# Substitutions in an antibody Fv against a head-tail connector protein

The binder covers a surface of helices and adjoining loops on a head-tail connector protein from Alphaproteobacteria, where nonpolar side chains lie among several arginines. All structures and outcomes here come from computation, and none from experiment.

Target: MTDLSALKLHLRLDADDTSEDTLLEAKLAAATAMARAYTGTSRTGPVRDEAILKIAAELYENREADAAPVEALRLLDPFRNWTFG

Starting Fv: VH: EVQLQESGPSLVKPSQTLSLTCSVTGDSITSVYRSWIRKFPGNKLEYMGYIEDDGETSYHPSLKSRISITRDTSKNQYYLQLNSVTTEDTATYYCARHNFDYWGQGTSVTVSS VL: DIVLTQSPATLSVTPGDSVSLSCRASQSVIYSLHWYQQKSHESPRLLIKYVKMLDSGIPSRFSGSGSGTDFTLSINSVETEDFGMYFCQQNYPDTYTFGGGTKLEIK

Predicted complex (target, then binder):
Amino acid sequence: MTDLSALKLHLRLDADDTSEDTLLEAKLAAATAMARAYTGTSRTGPVRDEAILKIAAELYENREADAAPVEALRLLDPFRNWTFG
Amino acid sequence: EVQLQESGPSLVKPSQTLSLTCSVTGDSITSVYRSWIRKFPGNKLEYMGYIEDDGETSYHPSLKSRISITRDTSKNQYYLQLNSVTTEDTATYYCARHNFDYWGQGTSVTVSS
Amino acid sequence: DIVLTQSPATLSVTPGDSVSLSCRASQSVIYSLHWYQQKSHESPRLLIKYVKMLDSGIPSRFSGSGSGTDFTLSINSVETEDFGMYFCQQNYPDTYTFGGGTKLEIK
Repeated sequence: MTDLSALKLHLRLDADDTSEDTLLEAKLAAATAMARAYTGTSRTGPVRDEAILKIAAELYENREADAAPVEALRLLDPFRNWTFG
Repeated sequence: EVQLQESGPSLVKPSQTLSLTCSVTGDSITSVYRSWIRKFPGNKLEYMGYIEDDGETSYHPSLKSRISITRDTSKNQYYLQLNSVTTEDTATYYCARHNFDYWGQGTSVTVSS
Repeated sequence: DIVLTQSPATLSVTPGDSVSLSCRASQSVIYSLHWYQQKSHESPRLLIKYVKMLDSGIPSRFSGSGSGTDFTLSINSVETEDFGMYFCQQNYPDTYTFGGGTKLEIK
């Protein structure tokens, strides 16, 4: 599950502190869109969820966003080339 | 080896519907999103839209009123329909996997009286 | 819409030269910026994804750099097979646009 509570937990933020909720929701939405674009699918799962949280955290923490989170993106590689025989 | 191949008419009259087929081998069309892109004379590329693995579609806003992307999973084919064409729709049309790592050869379509 | 502006429009070089091609975005695309090559009478080919990740089979003389709004494709020691069109493309977060292209041609 990739929701606001999961992202706050990942970032070690207080769940009751709502002062940045709009910003965090925007980062989570962007990370979700990037995961869909990287994989070409909306299929969900624990590995995809972890990648989304890592991407969202990078977008939140990195004010210049000057490097792709390669480790997080590579978690998605199995989804990019998945074929059903 | 994934392969995509466009097919359809090379000449369409203004106000008619352009219909193209993308035939896919080596990959299921439901494994990932499937896209259509076109290249105008003068080398301008335009992303047209895609069909998702669950069959939902997303279209470029400038085309939304005229475009339809559909598929036939039993034939492993997906389709582009572009209604009410004008000479400005003259272009080379490509089908591609969503992450654009595989493209078809492209098919040249001229819209002319 | 996010506009991608590529410069120069045409770059004339001798094989062996090293070159840099620019792509500038009208607003930040973070690192969702990709590069394609299209030779005459061929389909576009993905070269680099996410700024600097080379696609499979792409020679190491190609490299990418940049972030946010300013991106560069570099070719170290251009070979005769490299002449053609180069396009940048963005997909951040859910829109898709291409740049106008740079033509790399023999001097």

Numbering is sequential along each chain. Binder residues are labelled heavy or light, and unlabelled residues belong to the target. Each candidate is made from the baseline, the best design so far, and compared with it.

## Heavy Tyr33 to Phe, light Tyr31 to Phe

Heavy Tyr33 lies against target Gly40 and Thr41 and hydrogen-bonds to Ser42. Light Tyr31 contacts Met34 and Ala67 through Pro69.

The modelled interaction gets stronger, and both substitutions enter the baseline. Light Phe31 adds Leu59 and Ala65, heavy Phe33 adds Arg36, and heavy Asp53 takes over the bonds to Ser42. Removing the hydroxyls may let the rings settle more closely, though their contributions cannot be separated.

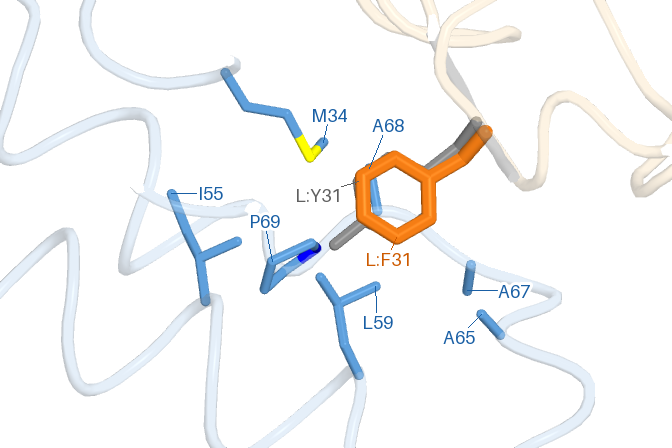
Light Tyr31 (gray) to Phe (orange), with target residues including Met34, Leu59 and Pro69 in blue. Each close-up shows one of several predicted models, with close polar atoms joined by dashes; the discussion ignores those that don't recur across predictions.

## Heavy His98 to Gln, heavy Asn99 to Ile, light Asn91 to Ser

Heavy His98 touches Gly40, heavy Asn99 touches Arg80, and light Asn91 grazes Ala37.

This is a better predicted binder, and all three substitutions are kept. Heavy Gln98 bonds to Arg80 through its backbone, heavy Ile99 meets Ala37, and heavy Asp101 gains a salt bridge to Arg80. Nonpolar packing on the alanine and polar partners for the arginine plausibly both help.

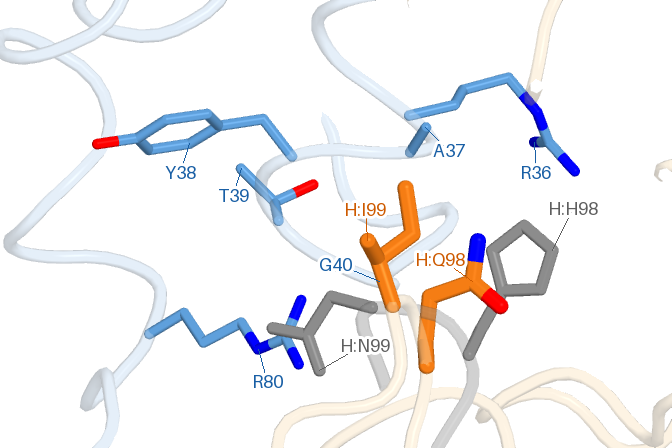
Heavy His98 to Gln and heavy Asn99 to Ile, near target Ala37, Gly40 and Arg80.

## Heavy Ile99 to Met, light Lys49 to Tyr, light Ser91 to Phe

Heavy Ile99 rests on Ala37, which light Ser91 only brushes. Light Lys49, in the framework, has no lasting contact.

The candidate is expected to be a much weaker binder and is dropped. All three new side chains reach Ala37 or Tyr38, but heavy Gln98 loses its bond to Arg80. Extra bulk against this helix may displace neighbouring contacts.

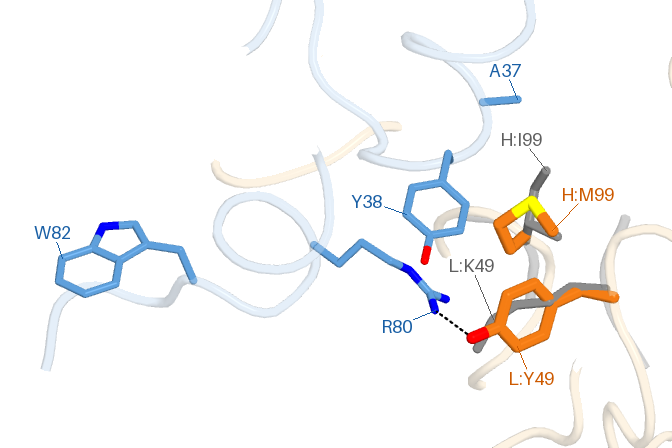
Heavy Ile99 to Met and light Lys49 to Tyr, near target Ala37 and Tyr38.

## Heavy Tyr102 to Lys, light Phe31 to Leu, light Ser91 to Leu

Light Phe31 covers Met34, Leu59 and Ala65 through Pro69. Light Ser91 grazes Ala37, and heavy Tyr102 lacks a consistent partner.

The modelled interaction gets far weaker, so the baseline stands. The Fv cannot be placed reliably, leaving no contacts to explain the result, although losing the broad light-chain ring is a possible cause.

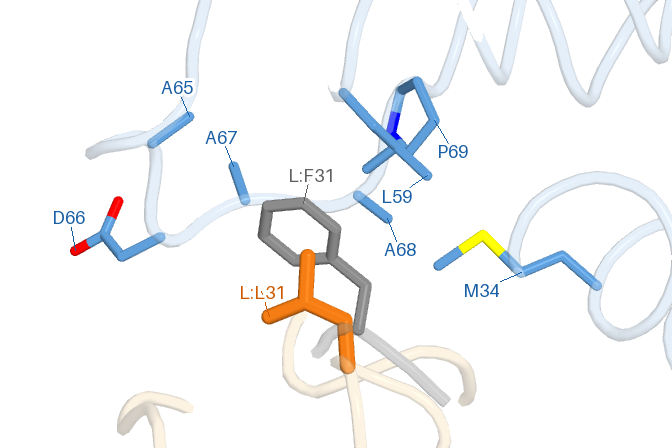
Light Phe31 to Leu, with target Met34, Leu59 and Pro69.

## Heavy Gln98 to Asn, light Tyr92 to Leu

Heavy Gln98 contacts Gly40 and Arg80, while light Tyr92 lies over Ala30 and Ala33.

The pair gives a much poorer predicted binder and is discarded. Heavy Asn98 bonds instead to the backbone of Tyr38 and Gly40, light Leu92 holds no contact, and heavy Phe33 and heavy Asp53 lose Ser42. Either shorter side chain may disturb the fit.

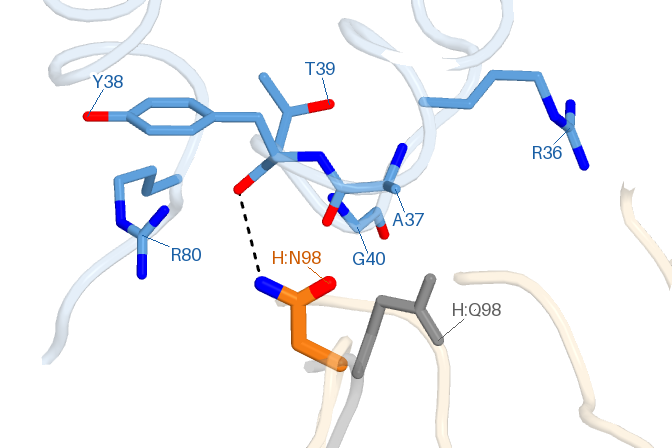
Heavy Gln98 to Asn, beside target Tyr38, Gly40 and Arg80.

## Light Met53 to Phe, light Tyr92 to Ile, light Tyr96 to Leu

Light Met53 sits among Tyr38, Val70 and Arg74. Light Tyr92 covers Ala30 and Ala33, and light Tyr96 skims Ala37.

Predicted binding is far weaker, and none is kept. No dependable structure emerges to show which substitution is responsible.

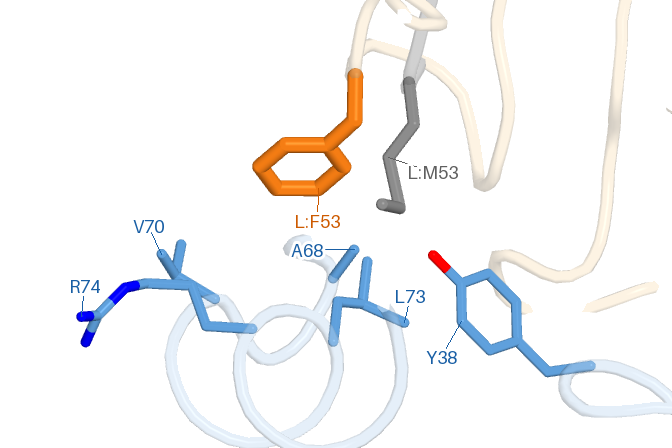
Light Met53 to Phe, among target Tyr38, Val70 and Arg74.

## Heavy Asp101 to Gly, light Asp55 to Glu, light Pro93 to Thr

Heavy Asp101, in CDR-H3, forms a salt bridge with Arg80. Neither light residue touches the target consistently.

The candidate is expected to be a stronger binder and becomes the baseline. The salt bridge disappears, but heavy Arg97 exchanges a like-charge approach to Arg80 for a bond to its backbone and packing against Trp82. Heavy Ser31 also regains a backbone bond to Arg43. Glycine may let CDR-H3 rearrange, though the light substitutions could contribute.

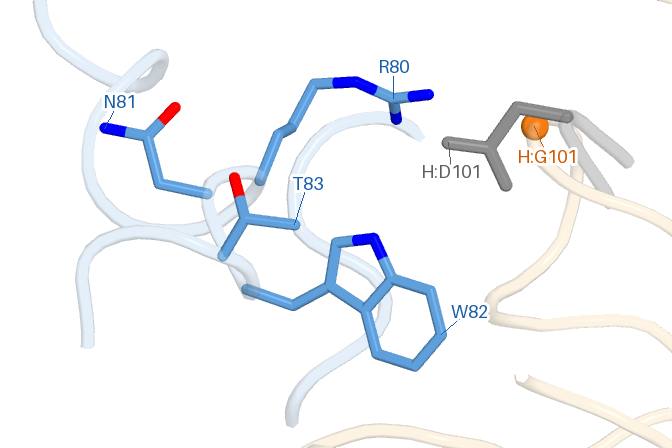
Heavy Asp101 to Gly, near target Arg80 and Trp82.

## Heavy Gly26 to Ser, heavy Phe33 to Lys

In CDR-H1, heavy Gly26 has no regular partner, while heavy Phe33 spans Arg36 and Gly40 through Ser42.

A much poorer predicted binder results and is set aside. Heavy Lys33 retains only Gly40, and Arg36 loses its bonds to heavy Tyr50 and heavy Glu52. A positive charge probably suits this arginine's surroundings less than a flat ring does.

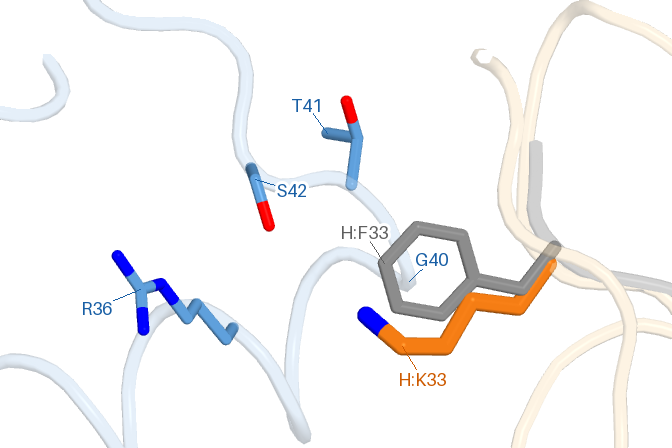
Heavy Phe33 to Lys, beside target Arg36 and Gly40.

## Light Ile30 to Val, light Ser32 to Ala

These CDR-L1 residues make glancing contacts with Ala65 and Met34, respectively.

The modelled interaction gets weaker, and the baseline remains. Light Val30 still brushes Ala65, while light Ala32 loses Met34. Such small contact changes do not clearly explain the outcome.

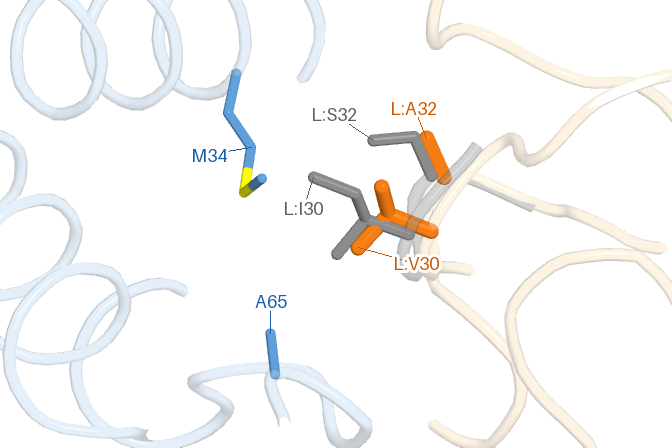
Light Ile30 to Val and light Ser32 to Ala, with target Met34 and Ala65.

## Heavy Phe33 to Met, heavy Phe100 to Leu, light Phe31 to Tyr

Heavy Phe33 spans Arg36 and the Gly40 loop, and heavy Phe100 contacts Ala37, Tyr38 and Arg80. Light Phe31 occupies the patch around Met34 and Leu59.

This poorer predicted binder is not retained. Heavy Met33 loses Thr41 and Ser42, and heavy Leu100 packs only against Ala37. Light Tyr31 bonds to the backbone of Ala65 and Ala67 but leaves Met34. The new hydrogen bonds apparently do not repay the lost packing.

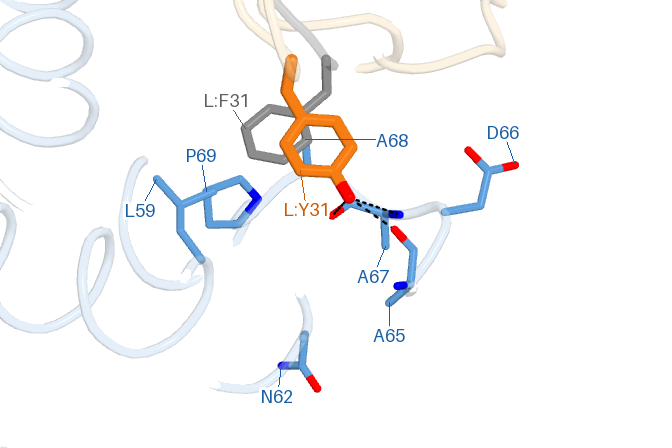
Light Phe31 to Tyr, near target Leu59, Ala65 and Ala67.

## Heavy Phe100 to Gln, light Phe31 to Tyr

Heavy Phe100 lies across Ala37, Tyr38 and Arg80, and light Phe31 across Met34, Leu59 and Ala67 through Pro69.

Binding is expected to be far weaker, so both phenylalanines stay. Light Tyr31 keeps its packing and bonds to Asn62 and Ala67. Heavy Gln100 trades packing for bonds to the backbone of Ala37 and Tyr38, suggesting that this site prefers nonpolar cover, though the effect is not isolated.

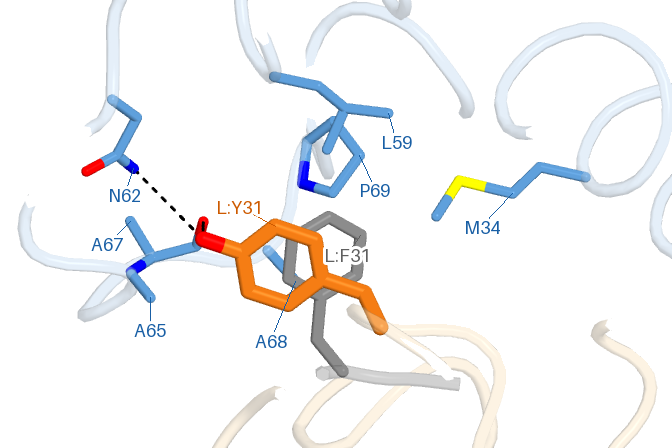
Light Phe31 to Tyr, near target Met34, Asn62 and Ala67.

## Heavy Phe33 to Tyr, heavy Gln98 to His, light Phe31 to Tyr

All three substitutions restore starting residues. The heavy and light rings cover the Gly40 loop and Met34 patch, respectively, and heavy Gln98 now bonds to the backbone of Thr39 and Phe79.

The modelled interaction gets much weaker, and the baseline holds. Both tyrosines keep most of the packing, but heavy His98 lacks the glutamine's bonds, and heavy Arg97 and heavy Phe100 lose theirs to Arg80. A flexible amide may seat CDR-H3 better, although the hydroxyls could also cost.

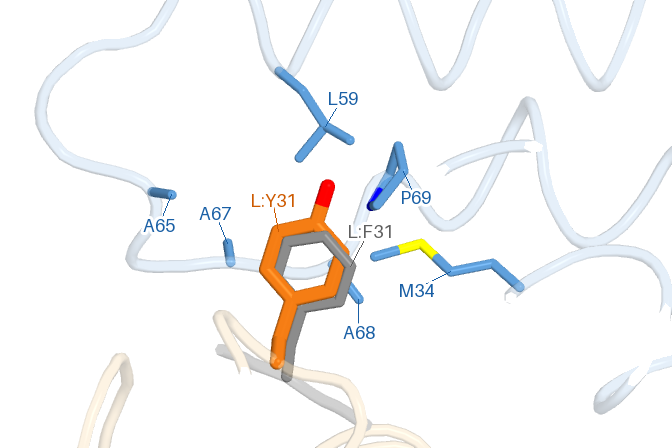
Light Phe31 to Tyr, with target Met34, Leu59 and Ala68.

## Heavy Asp27 to Met, light Phe31 to Asn

Heavy Asp27 touches Trp82, and light Phe31 covers Met34, Leu59 and Ala67 through Pro69.

The candidate is a far poorer predicted binder and is dropped. Heavy Met27 moves to Thr83, and light Asn31 keeps only Ala68. A small polar side chain probably leaves this hydrophobic patch poorly filled.

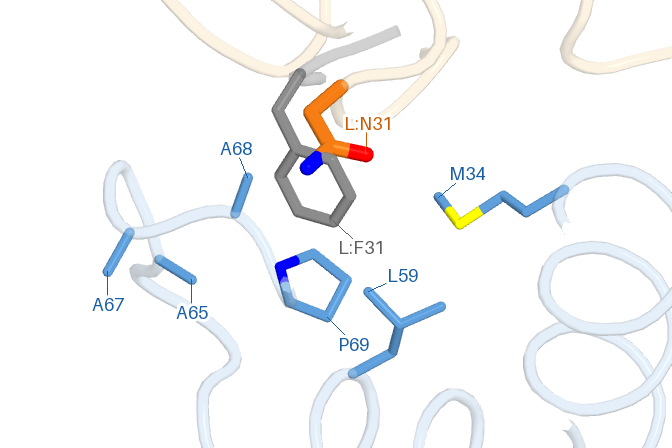
Light Phe31 to Asn, with target Met34, Leu59 and Ala68.

## Heavy Asp27 to Glu, heavy Phe100 to Trp, light Lys49 to Ser

Heavy Asp27 meets Trp82, and heavy Phe100 meets Ala37, Tyr38 and Arg80. Light Lys49 now rests on Tyr38, near the like-charged Arg80.

Weaker binding is predicted, and nothing carries forward. Heavy Glu27 loses Trp82, heavy Trp100 loses Arg80, and light Ser49 scarcely reaches the target. These losses seem to outweigh a new salt bridge from light Glu55 to Arg80.

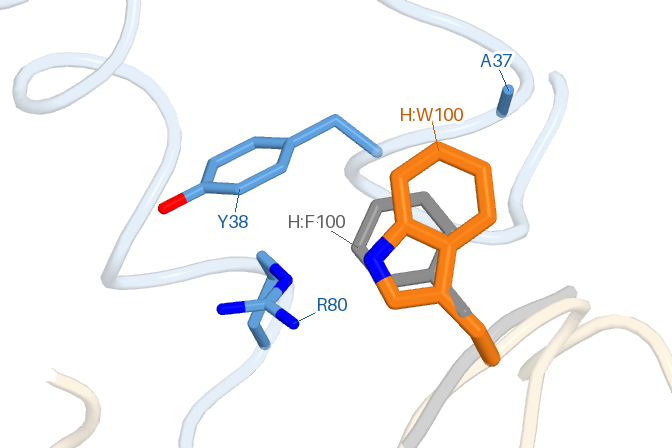
Heavy Phe100 to Trp, beside target Ala37, Tyr38 and Arg80.

## Heavy Gly101 to Val, heavy Tyr102 to Leu, light Ser32 to Asp

Heavy Tyr102 now lies against Trp82, while heavy Gly101 skims Arg80 and light Ser32 skims Met34.

The modelled interaction gets far weaker, leaving the baseline unchanged. Heavy Leu102 misses Trp82, heavy Arg97 loses its Arg80 bond, and heavy Phe100 leaves Tyr38. Valine may restrict the loop, and aspartate may be unwelcome beside nonpolar Met34.

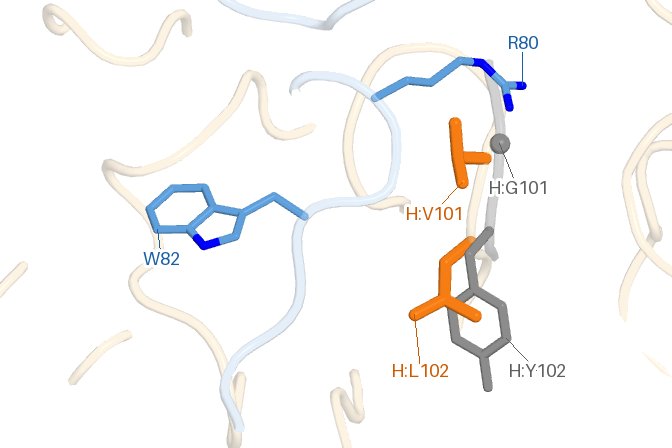
Heavy Gly101 to Val and heavy Tyr102 to Leu, near target Arg80 and Trp82.

## Heavy Arg97 to Thr, light Tyr50 to Asp

Heavy Arg97 engages Arg80 and Trp82, and light Tyr50 contacts Tyr38 and Leu73.

This candidate is expected to be a much weaker binder and is discarded. The Fv shifts, heavy Thr97 holds no contact, and light Asp50 keeps only Tyr38. The shorter side chains probably cannot span these sites.

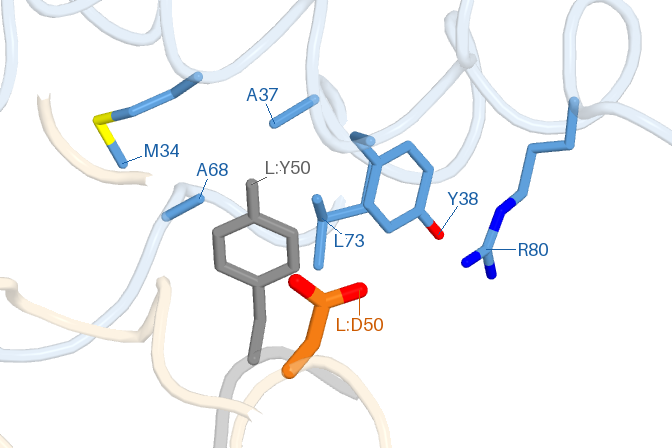
Light Tyr50 to Asp, near target Tyr38 and Leu73.

## The final design

The best design is the baseline established with heavy Asp101 to Gly, light Asp55 to Glu and light Pro93 to Thr. It also carries heavy Phe33, Gln98 and Ile99, and light Phe31 and Ser91. It is a far better predicted binder than the starting Fv, with a confidently modelled interface.

Final Fv: VH: EVQLQESGPSLVKPSQTLSLTCSVTGDSITSVFRSWIRKFPGNKLEYMGYIEDDGETSYHPSLKSRISITRDTSKNQYYLQLNSVTTEDTATYYCARQIFGYWGQGTSVTVSS VL: DIVLTQSPATLSVTPGDSVSLSCRASQSVIFSLHWYQQKSHESPRLLIKYVKMLESGIPSRFSGSGSGTDFTLSINSVETEDFGMYFCQQSYTDTYTFGGGTKLEIK

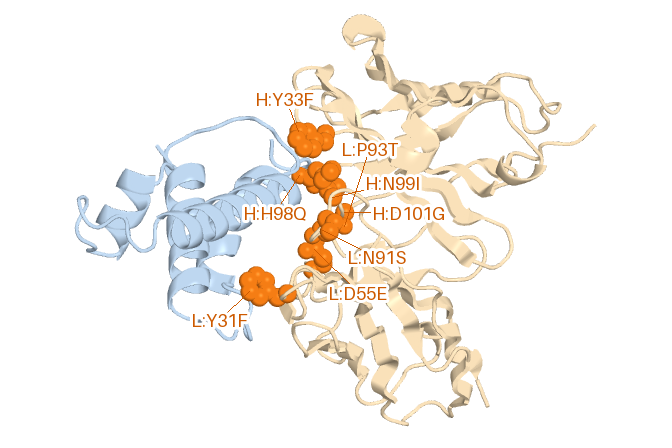
The final complex, with the target pale blue, the binder pale orange and substituted side chains as orange spheres.

## What this target wants

The predictions favor phenylalanine at three sites: light 31 on the Met34 and Leu59 patch, heavy 33 along Arg36 and the Gly40 loop, and heavy 100 across Ala37, Tyr38 and Arg80. Heavy Ile99, light Tyr50 and light Met53 extend the packing over the helices.

They also favor well-placed polar groups. Heavy Gln98 and heavy Arg97 bond to target backbone, perhaps helped by a flexible heavy Gly101, while heavy Glu52 and heavy Asp53 pair with Arg36 and Arg43.

They disfavor smaller, polar or charged replacements for the interface rings, and extra bulk near Ala37 and Tyr38. An added hydrogen bond or salt bridge does not reliably offset lost packing. Because every candidate combines substitutions, each single-position preference remains an inference.